Nanobody substitutions against a bacterial toxin

The target is a bacterial toxin with this sequence: MQKKCYFEFNQDKNIALLKEREISFEQVIALIEQDYVLNIQDHPNQGKYPNQKIYVVEIDGYCYLVSCVINEDKVFLKTIIPSRKATKEYIKAKGKKL

The starting nanobody, numbered sequentially along the chain rather than by an antibody scheme, is: QVQLVESGGGLVQPGGSLRLSCAASGFRLFSITILLTGWFRQAPGQGLEAVAAIRSRTGITYYADSVKGRFTISRDNSKNTLYLQMNSLRAEDTAVYYCAASRNYHPLVSELYNYWGQGTLVTVSS

This is the structural model for those sequences.
Amino acid sequence: MQKKCYFEFNQDKNIALLKEREISFEQVIALIEQDYVLNIQDHPNQGKYPNQKIYVVEIDGYCYLVSCVINEDKVFLKTIIPSRKATKEYIKAKGKKL
Amino acid sequence: QVQLVESGGGLVQPGGSLRLSCAASGFRLFSITILLTGWFRQAPGQGLEAVAAIRSRTGITYYADSVKGRFTISRDNSKNTLYLQMNSLRAEDTAVYYCAASRNYHPLVSELYNYWGQGTLVTVSS
């Protein structure tokens, strides 16, 4: 059995994301649990935010950056941001030869 | 400190079997922050070649054509350990074998793997 991960998020933020971008933390959790993540990045300032990670996911041909705080098996999802740069990088990279 | 340590290499005759192990310390190999773990190899005078990989959540496996049917990648989450069972070994399997882990979704592209072990030598010779 895989060790269970616990996902948490702010419900008001989730509602705002649904209204603004038609994307939810529940969708992201499903992508993470199904191994549909394209990449995992460290927060640019590891000295200040050492437990913060950024998941790169694809939804309907576009990439999103999902910022989160990870402590062991607990994942707090902070926000979901669309990324033109990641779309160019990982959609193009996804098409590259293995 | 993140570390991967391979073991189980050695000398074996053609047709024989070996089981490689890769133990991780300083992180969980099959955690939410690792997308793939896998095995790569480098024969003398050759470039790095992908052997096998396994996805962290689903356990979906990938194999190089040259080893398909002969090698099996597996894992034991409780021991934080990745394995490679190598059967029907051939002289061309002689190489240093490396364990690696990736935060990227590409299973058999060595340039996209983030963490690497030191390697264990496998020699297949009469």
């Amino acid at each position: 059995m895989q060790k269970k991960c616990y996902f948490e998020f702010n419900q008001d933020k989730n509602i705002a994301l649904l209204k603004e971008r038609e994307i939810s933390f529940e969708q992201v959790i499903a992508l993470i649990e199904q191994d549909y993540v394209l990449n995992i990045q460290d927060h640019p300032n590891q000295g200040k935010y050492p437990n913060q990670k950024i998941y790169v996911v694809e939804i309907d041909g576009y990439c999103y950056l999902v910022s989160c705080v990870i402590n062991e098996d607990k994942v707090f999802l902070k926000t979901i941001i669309p990324s033109r740069k990641a779309t160019k990088e990982y959609i193009k990279a996804k098409g590259k030869k293995l | 400190q993140v570390q991967l340590v391979e073991s189980g290499g050695g000398l074996v005759q053609p047709g024989g079997s070996l089981r490689l192990s890769c133990a991780a310390s300083g992180f969980r190999l099959f955690s939410i922050t690792i997308l793939l773990t896998g095995w790569f190899r480098q024969a003398p005078g050759q470039g790095l070649e992908a052997v096998a990989a396994i996805r962290s959540r689903t356990g979906i496996t990938y194999y190089a054509d040259s080893v398909k049917g002969r090698f099996t990648i597996s894992r034991d989450n409780s021991k934080n350990t990745l394995y490679l069972q190598m059967n029907s070994l051939r002289a061309e399997d002689t190489a240093v074998y490396y364990c690696a882990a990736s935060r990227n979704y590409h299973p058999l592209v060595s340039e996209l793997y983030n963490y690497w072990g030191q390697g264990t030598l496998v020699t297949v010779s009469s």

All structures and binding effects described here are computed predictions, and none has been measured.

The first mutant combines T33I in CDR1 with V109I in CDR3, and versus the starting design it is predicted to bind better. Binder T33 rests against target I70, whereas the isoleucine lies against target K53, another strand residue. In CDR3, V109 touches target L98, but I109 finds no lasting partner. The contacts do not say which substitution is responsible. Both are kept, and this mutant becomes the working design.

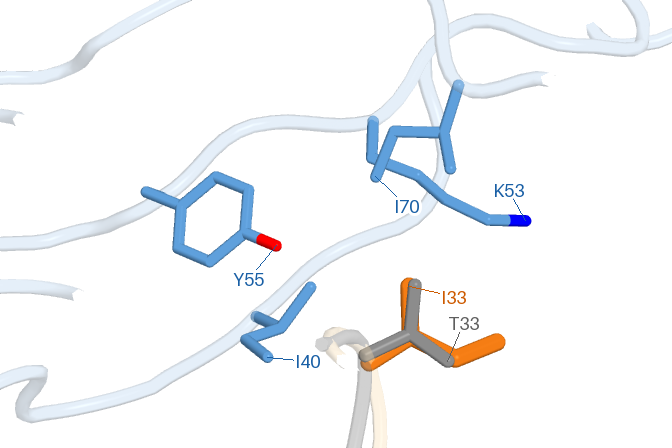
Binder T33I, with the old side chain in gray, the new one in orange, and target I40, K53, Y55 and I70 in blue. These views use one predicted model apiece and draw its polar contacts as dashes; a bond that most other predictions lack is treated as absent in the text.

For binding to the target, H106R in CDR3 is predicted to be beneficial. The histidine makes no steady contact in the working design, while the arginine hydrogen-bonds to the backbone of target K96, in the C-terminal loop. A longer, flexible side chain rich in hydrogen-bond donors probably reaches that loop more easily. R106 is carried forward.

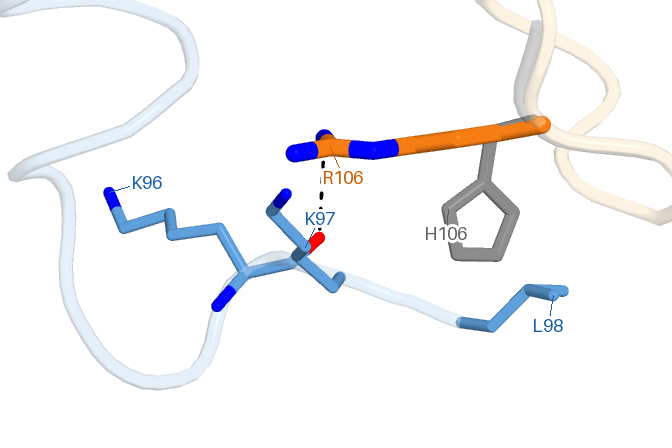
Binder H106R beside target K96, K97 and L98.

Given F30Y and I33T together in CDR1, we would expect improved binding. Binder F30 has no regular partner, but the tyrosine settles against target Q2. The restored threonine keeps target I70 and gives up K53, and binder I32 also lets go of I70. A more polar residue at position 30 may suit the toxin's polar N-terminus, though the pair cannot be separated here. Both enter the working design.

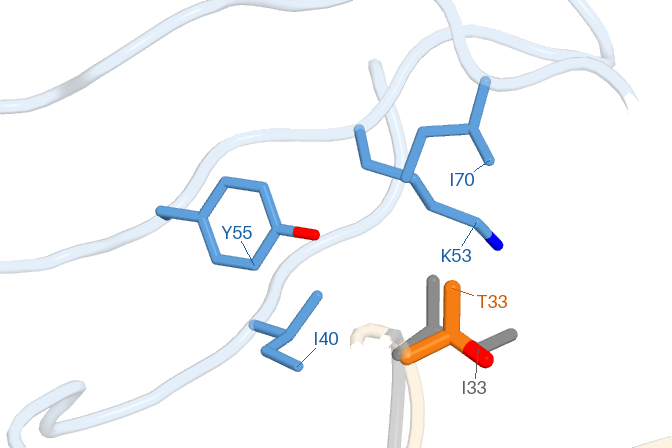
Binder I33T with target I40, K53, Y55 and I70.

The mutant carrying L35F in CDR1 and N104L in CDR3, set against the working design, is a far weaker binder in the prediction. Binder L35 normally sits against target V37 and I40, and N104 grazes target L38, N39 and Y90. The mutant cannot be placed reliably on the toxin, so there are no new contacts to read. The ring may be too bulky, or the leucine may disturb CDR3. Neither is kept.

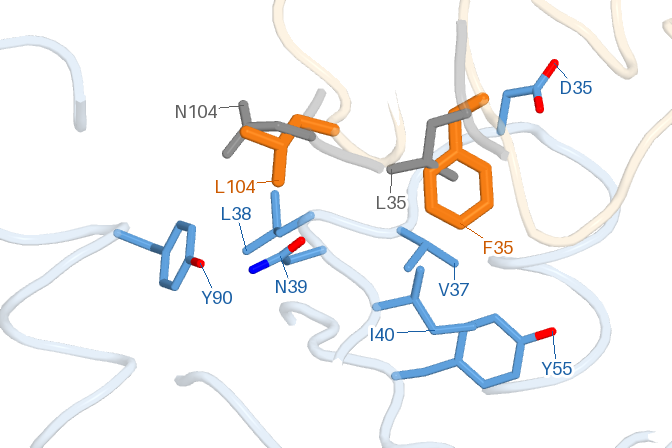
Binder L35F and N104L among target V37, L38, N39, I40 and Y90.

Modelled in complex with the target, the mutant with R28L in CDR1 and R106F in CDR3 is a much weaker binder. Position 28 stays clear of the toxin with either side chain. Binder R106 now only brushes target K97, while the phenylalanine lies against target K96 and L98, and binder Y105 picks up L98 too. Binder framework residue N77 loses target Q2. The added packing evidently does not make up for what is lost, and both arginines stay.

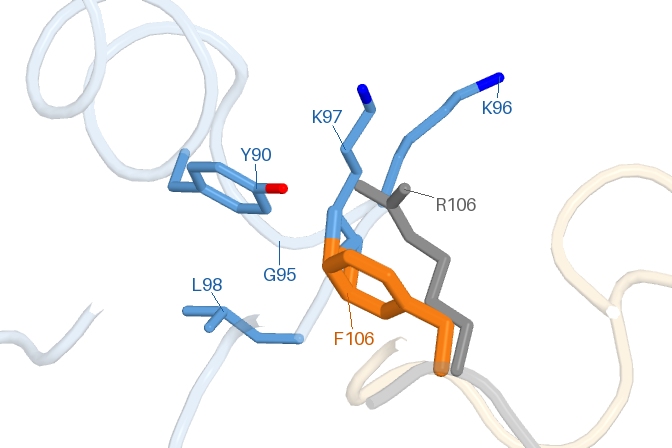
Binder R106F near target Y90, K96, K97 and L98.

The computed effect of Y30S with T33I is roughly neutral for binding. Serine gives up the tyrosine's contact with target Q2 and only skims K3, while isoleucine meets target I70 just as threonine does. Either both substitutions are tolerated or their effects cancel. Binder N77 again loses target Q2, which suggests that this contact is not decisive. The working design keeps Y30 and T33.

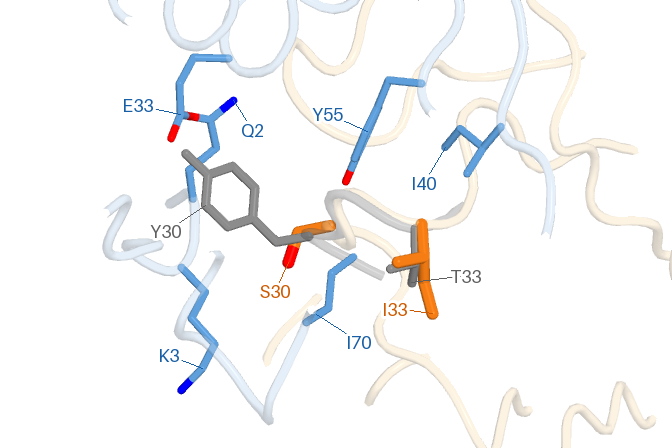
Binder Y30S and T33I with target Q2, K3, I40, Y55 and I70.

Versus the working design, the CDR3 pair Y105L and R106E is predicted to bind far worse. Binder Y105 forms a main-chain hydrogen bond with target L38 and lays its ring against L38 and Y90, while R106 sits at the edge of target K97. No dependable binding geometry emerges for the mutant. Losing the ring and reversing the charge are both plausible causes, and the pair is dropped.

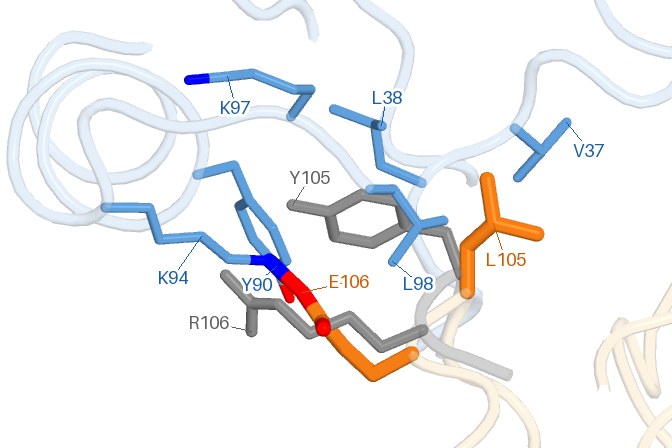
Binder Y105L and R106E with target L38, Y90, K94, K97 and L98.

For predicted binding, R57S in CDR2 is very harmful. The serine preserves both the backbone hydrogen bond and the packing that arginine makes with target D35. Its neighbour T58, however, loses a hydrogen bond to D35 and its contact with target Q34, although binder I32 gains target F7. The long arginine may help seat this part of CDR2 at the end of the target helix. R57 is retained.

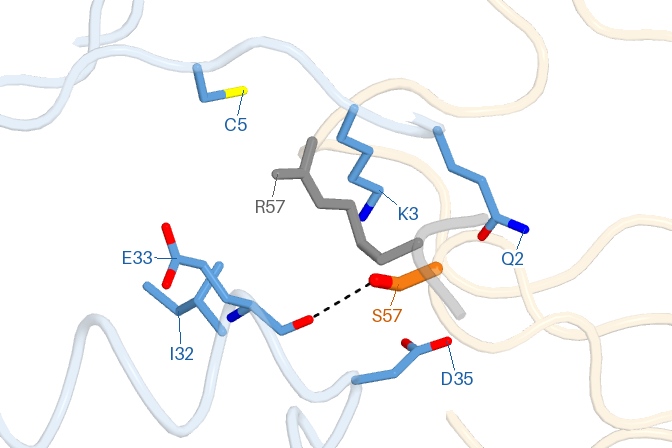
Binder R57S with target Q2, K3, E33 and D35.

Given Y30A and I32W, binding is expected to be diminished. Alanine loses the contact with target Q2. Binder I32 occupies a hydrophobic patch formed by target C5, I32 and V75, with a backbone hydrogen bond to target Y55. Tryptophan keeps all of this and adds target F7 and E33, and binder L35 gains target N39. The indole may crowd the patch, or the cost may lie with the alanine. Neither substitution goes forward.

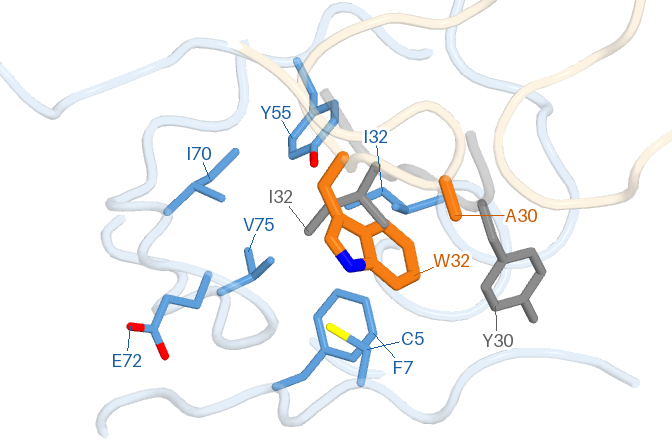
Binder I32W and Y30A with target C5, F7, I32, Y55 and V75.

The single mutant R106F, set against the working design, is computed to be a far weaker binder. The ring leans on target L98 in place of arginine's glancing contact with K97. Further along CDR3, R103 loses its packing against target I40 and Y105 loses target Y90, so the phenylalanine may draw the loop away from more useful contacts. It could account for the earlier result with R28L by itself, and R106 stays.

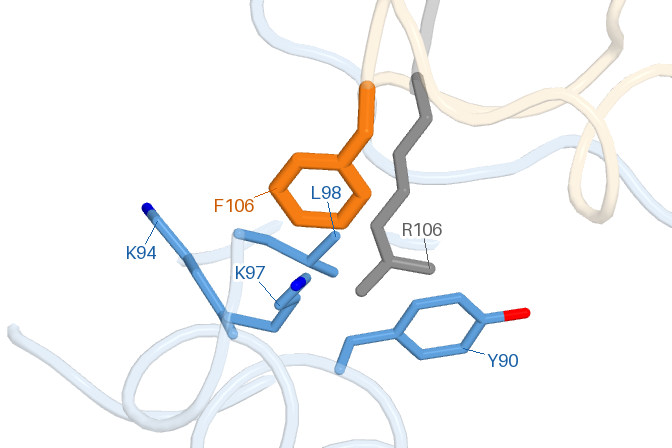
Binder R106F alongside target Y90, K94, K97 and L98.

Modelled on the toxin, the mutant with S56N in CDR2 and R103L in CDR3 is a weaker binder. Asparagine, like serine, only grazes target D35. Leucine keeps the main-chain hydrogen bond and packing with target I40, but gives up arginine's salt bridge to target D42, along with its close approach to the like-charged K53. New CDR1 contacts with target K3, F7 and Y55 do not compensate. Either substitution could carry the penalty, and both are set aside.

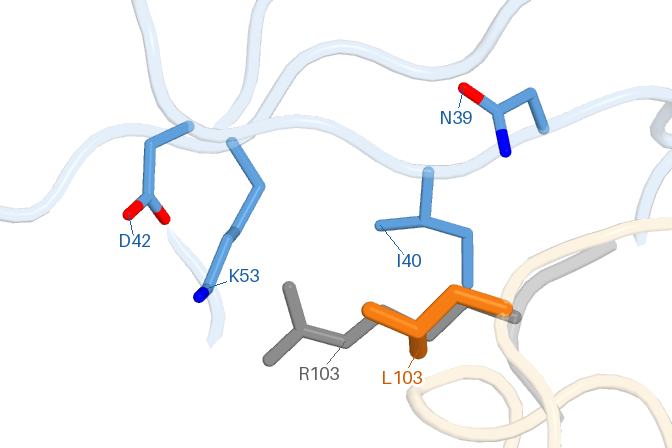
Binder R103L with target N39, I40, D42 and K53.

The predicted effect of R28T with I32L is about neutral. Position 28 again makes no lasting contact. Leucine retains target C5, V75 and the backbone bond to Y55, trading target I32 for I70 and D73. Among the nearby adjustments, binder Y30 moves from target Q2 to K3, and the R57 backbone bonds to Q2. The hydrophobic patch seems to accept another aliphatic residue of the same size. The working design is unchanged.

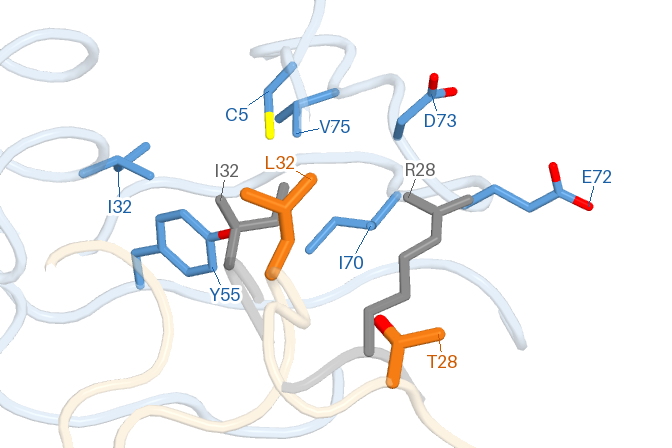
Binder I32L and R28T with target C5, I32, Y55, I70, D73 and V75.

Versus the working design, T33F is predicted to bind worse. Phenylalanine contacts target I70, as threonine does, and finds no further partner. Binder Y30 and R57 gain contacts with target K3, and N77 loses target Q2. These shifts do not clearly explain the drop, though an aromatic ring may be too large for this site. T33 remains.

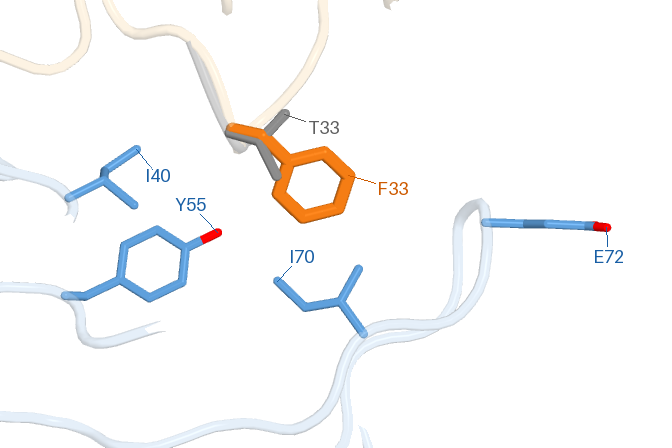
Binder T33F with target I40, Y55, I70 and E72.

For binding to the target, R55K in CDR2 together with I109V in CDR3 is computed to be beneficial. Lysine lies against target D35 as arginine does, keeping a positive charge beside the carboxylate. The restored valine just reaches target L98, where isoleucine has no steady contact, and binder L35 gains target N39. The structural differences are subtle, and neither substitution can be credited alone. Both join the working design.

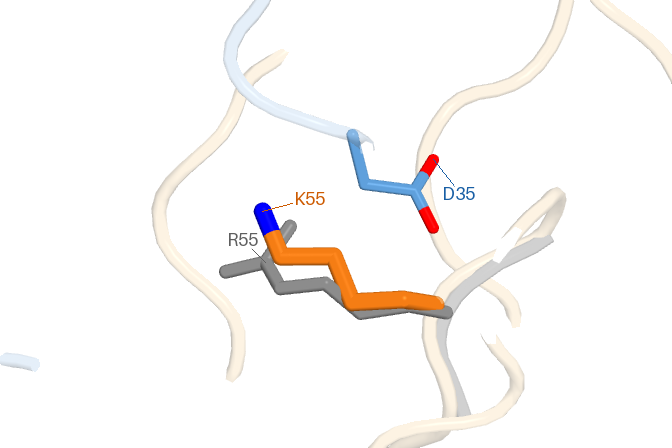
Binder R55K beside target D35.

Given R103T, we would expect essentially unaltered binding. Threonine keeps the main-chain hydrogen bond and packing with target I40, and its hydroxyl adds a bond to the I40 backbone. The salt bridge to target D42 disappears, as does the likely repulsion from K53, so gains and losses may balance. The bridge is therefore not essential in the model, which casts some suspicion on S56N in the earlier pair. The working design keeps R103.

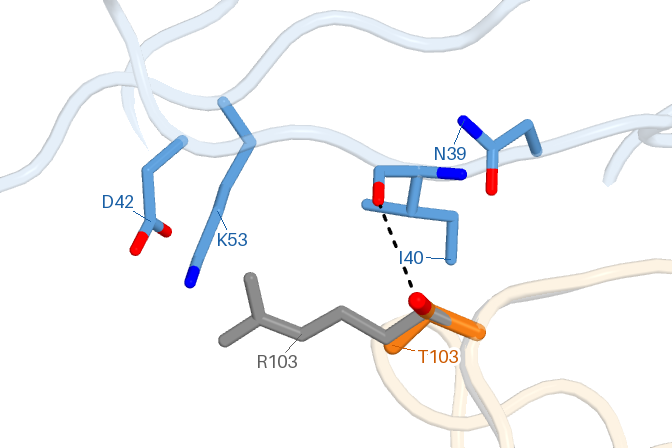
Binder R103T with target N39, I40, D42 and K53.

The S56K mutant, set against the working design, is predicted to be a much weaker binder. Both side chains make only marginal contact with target D35, so the contacts offer no explanation. Lysine might seem a good match for an aspartate, but here it makes three consecutive positive residues with binder K55 and R57, and the CDR2 turn may need something small. Serine stays.

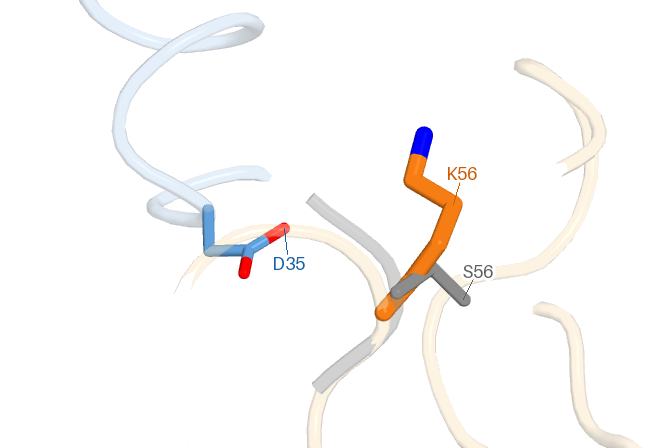
Binder S56K beside target D35.

Modelled in the complex, the Y30D mutant is a stronger binder. In the working design the tyrosine now rests on target K3. Aspartate contacts both Q2 and K3 and hydrogen-bonds to the K3 backbone, while binder I32 gains target F7 and R57 gains target Q2. A short carboxylate is a good acceptor for a backbone amide, and its charge probably suits this lysine-rich N-terminus. D30 is kept.

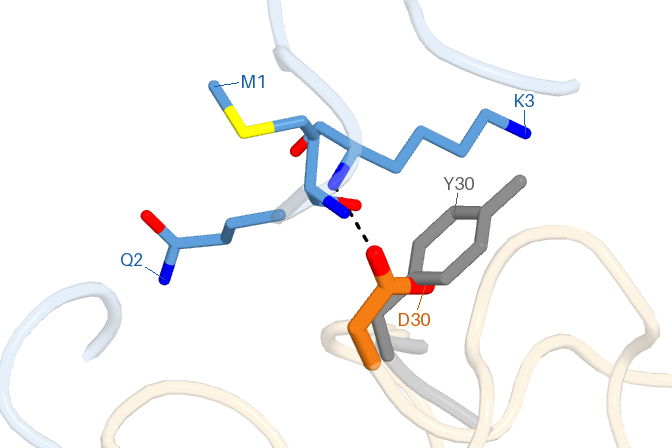
Binder Y30D with target M1, Q2 and K3.

That mutant is the best of the series and is predicted to bind far better than the start. Positions 33 and 109 have returned to their original residues, so the net substitutions are F30D, R55K and H106R.

Its sequence is: QVQLVESGGGLVQPGGSLRLSCAASGFRLDSITILLTGWFRQAPGQGLEAVAAIKSRTGITYYADSVKGRFTISRDNSKNTLYLQMNSLRAEDTAVYYCAASRNYRPLVSELYNYWGQGTLVTVSS

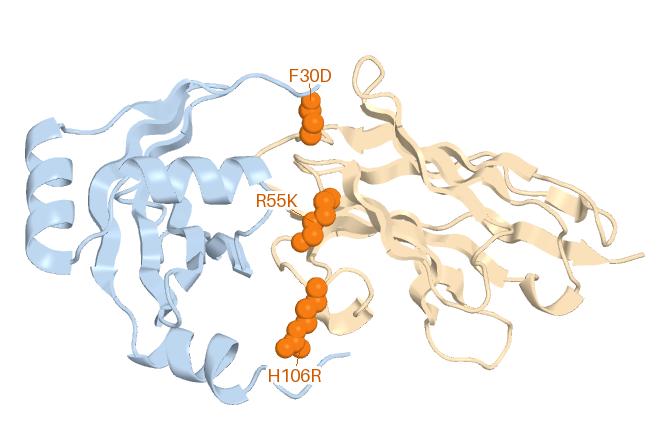
The whole final complex, with the target in pale blue, the binder in pale orange and the side chains that differ from the start as orange spheres.

The predictions favor a binder that uses all three CDRs, combining backbone hydrogen bonds with moderately sized hydrophobic side chains. In CDR1, position 30 does best as aspartate, bonded to the toxin's N-terminal loop. Position 32 suits isoleucine, and apparently leucine, in the patch around target C5, with its backbone bonded to target Y55. Position 33 accepts threonine or isoleucine against target I70, and L35 is worth keeping against target V37, N39 and I40, although it was changed only as part of a pair.

In CDR2, the preferred arrangement around target D35 is lysine at 55, a small serine at 56, arginine at 57 and a hydrogen-bonding threonine at 58. In the final model, R57 also reaches target Q2 and K3 and forms a salt bridge with target E33. In CDR3, positions 103 and 105 pair their main chains with target I40 and L38. Arginine or threonine serves at 103, and Y105 adds ring packing against target L38 and Y90. Arginine is the favored residue at 106, even though it has no steady contact in the final model.

The predictions argue against phenylalanine at 33 or 106, lysine at 56 and serine at 57. Larger aromatics at 32 or 35, leucine at 104 or 105 and glutamate at 106 are also suspect, on the less direct evidence of double mutants. Extra hydrophobic bulk is generally a poor bet on this surface, since it can add contacts while predicted binding falls.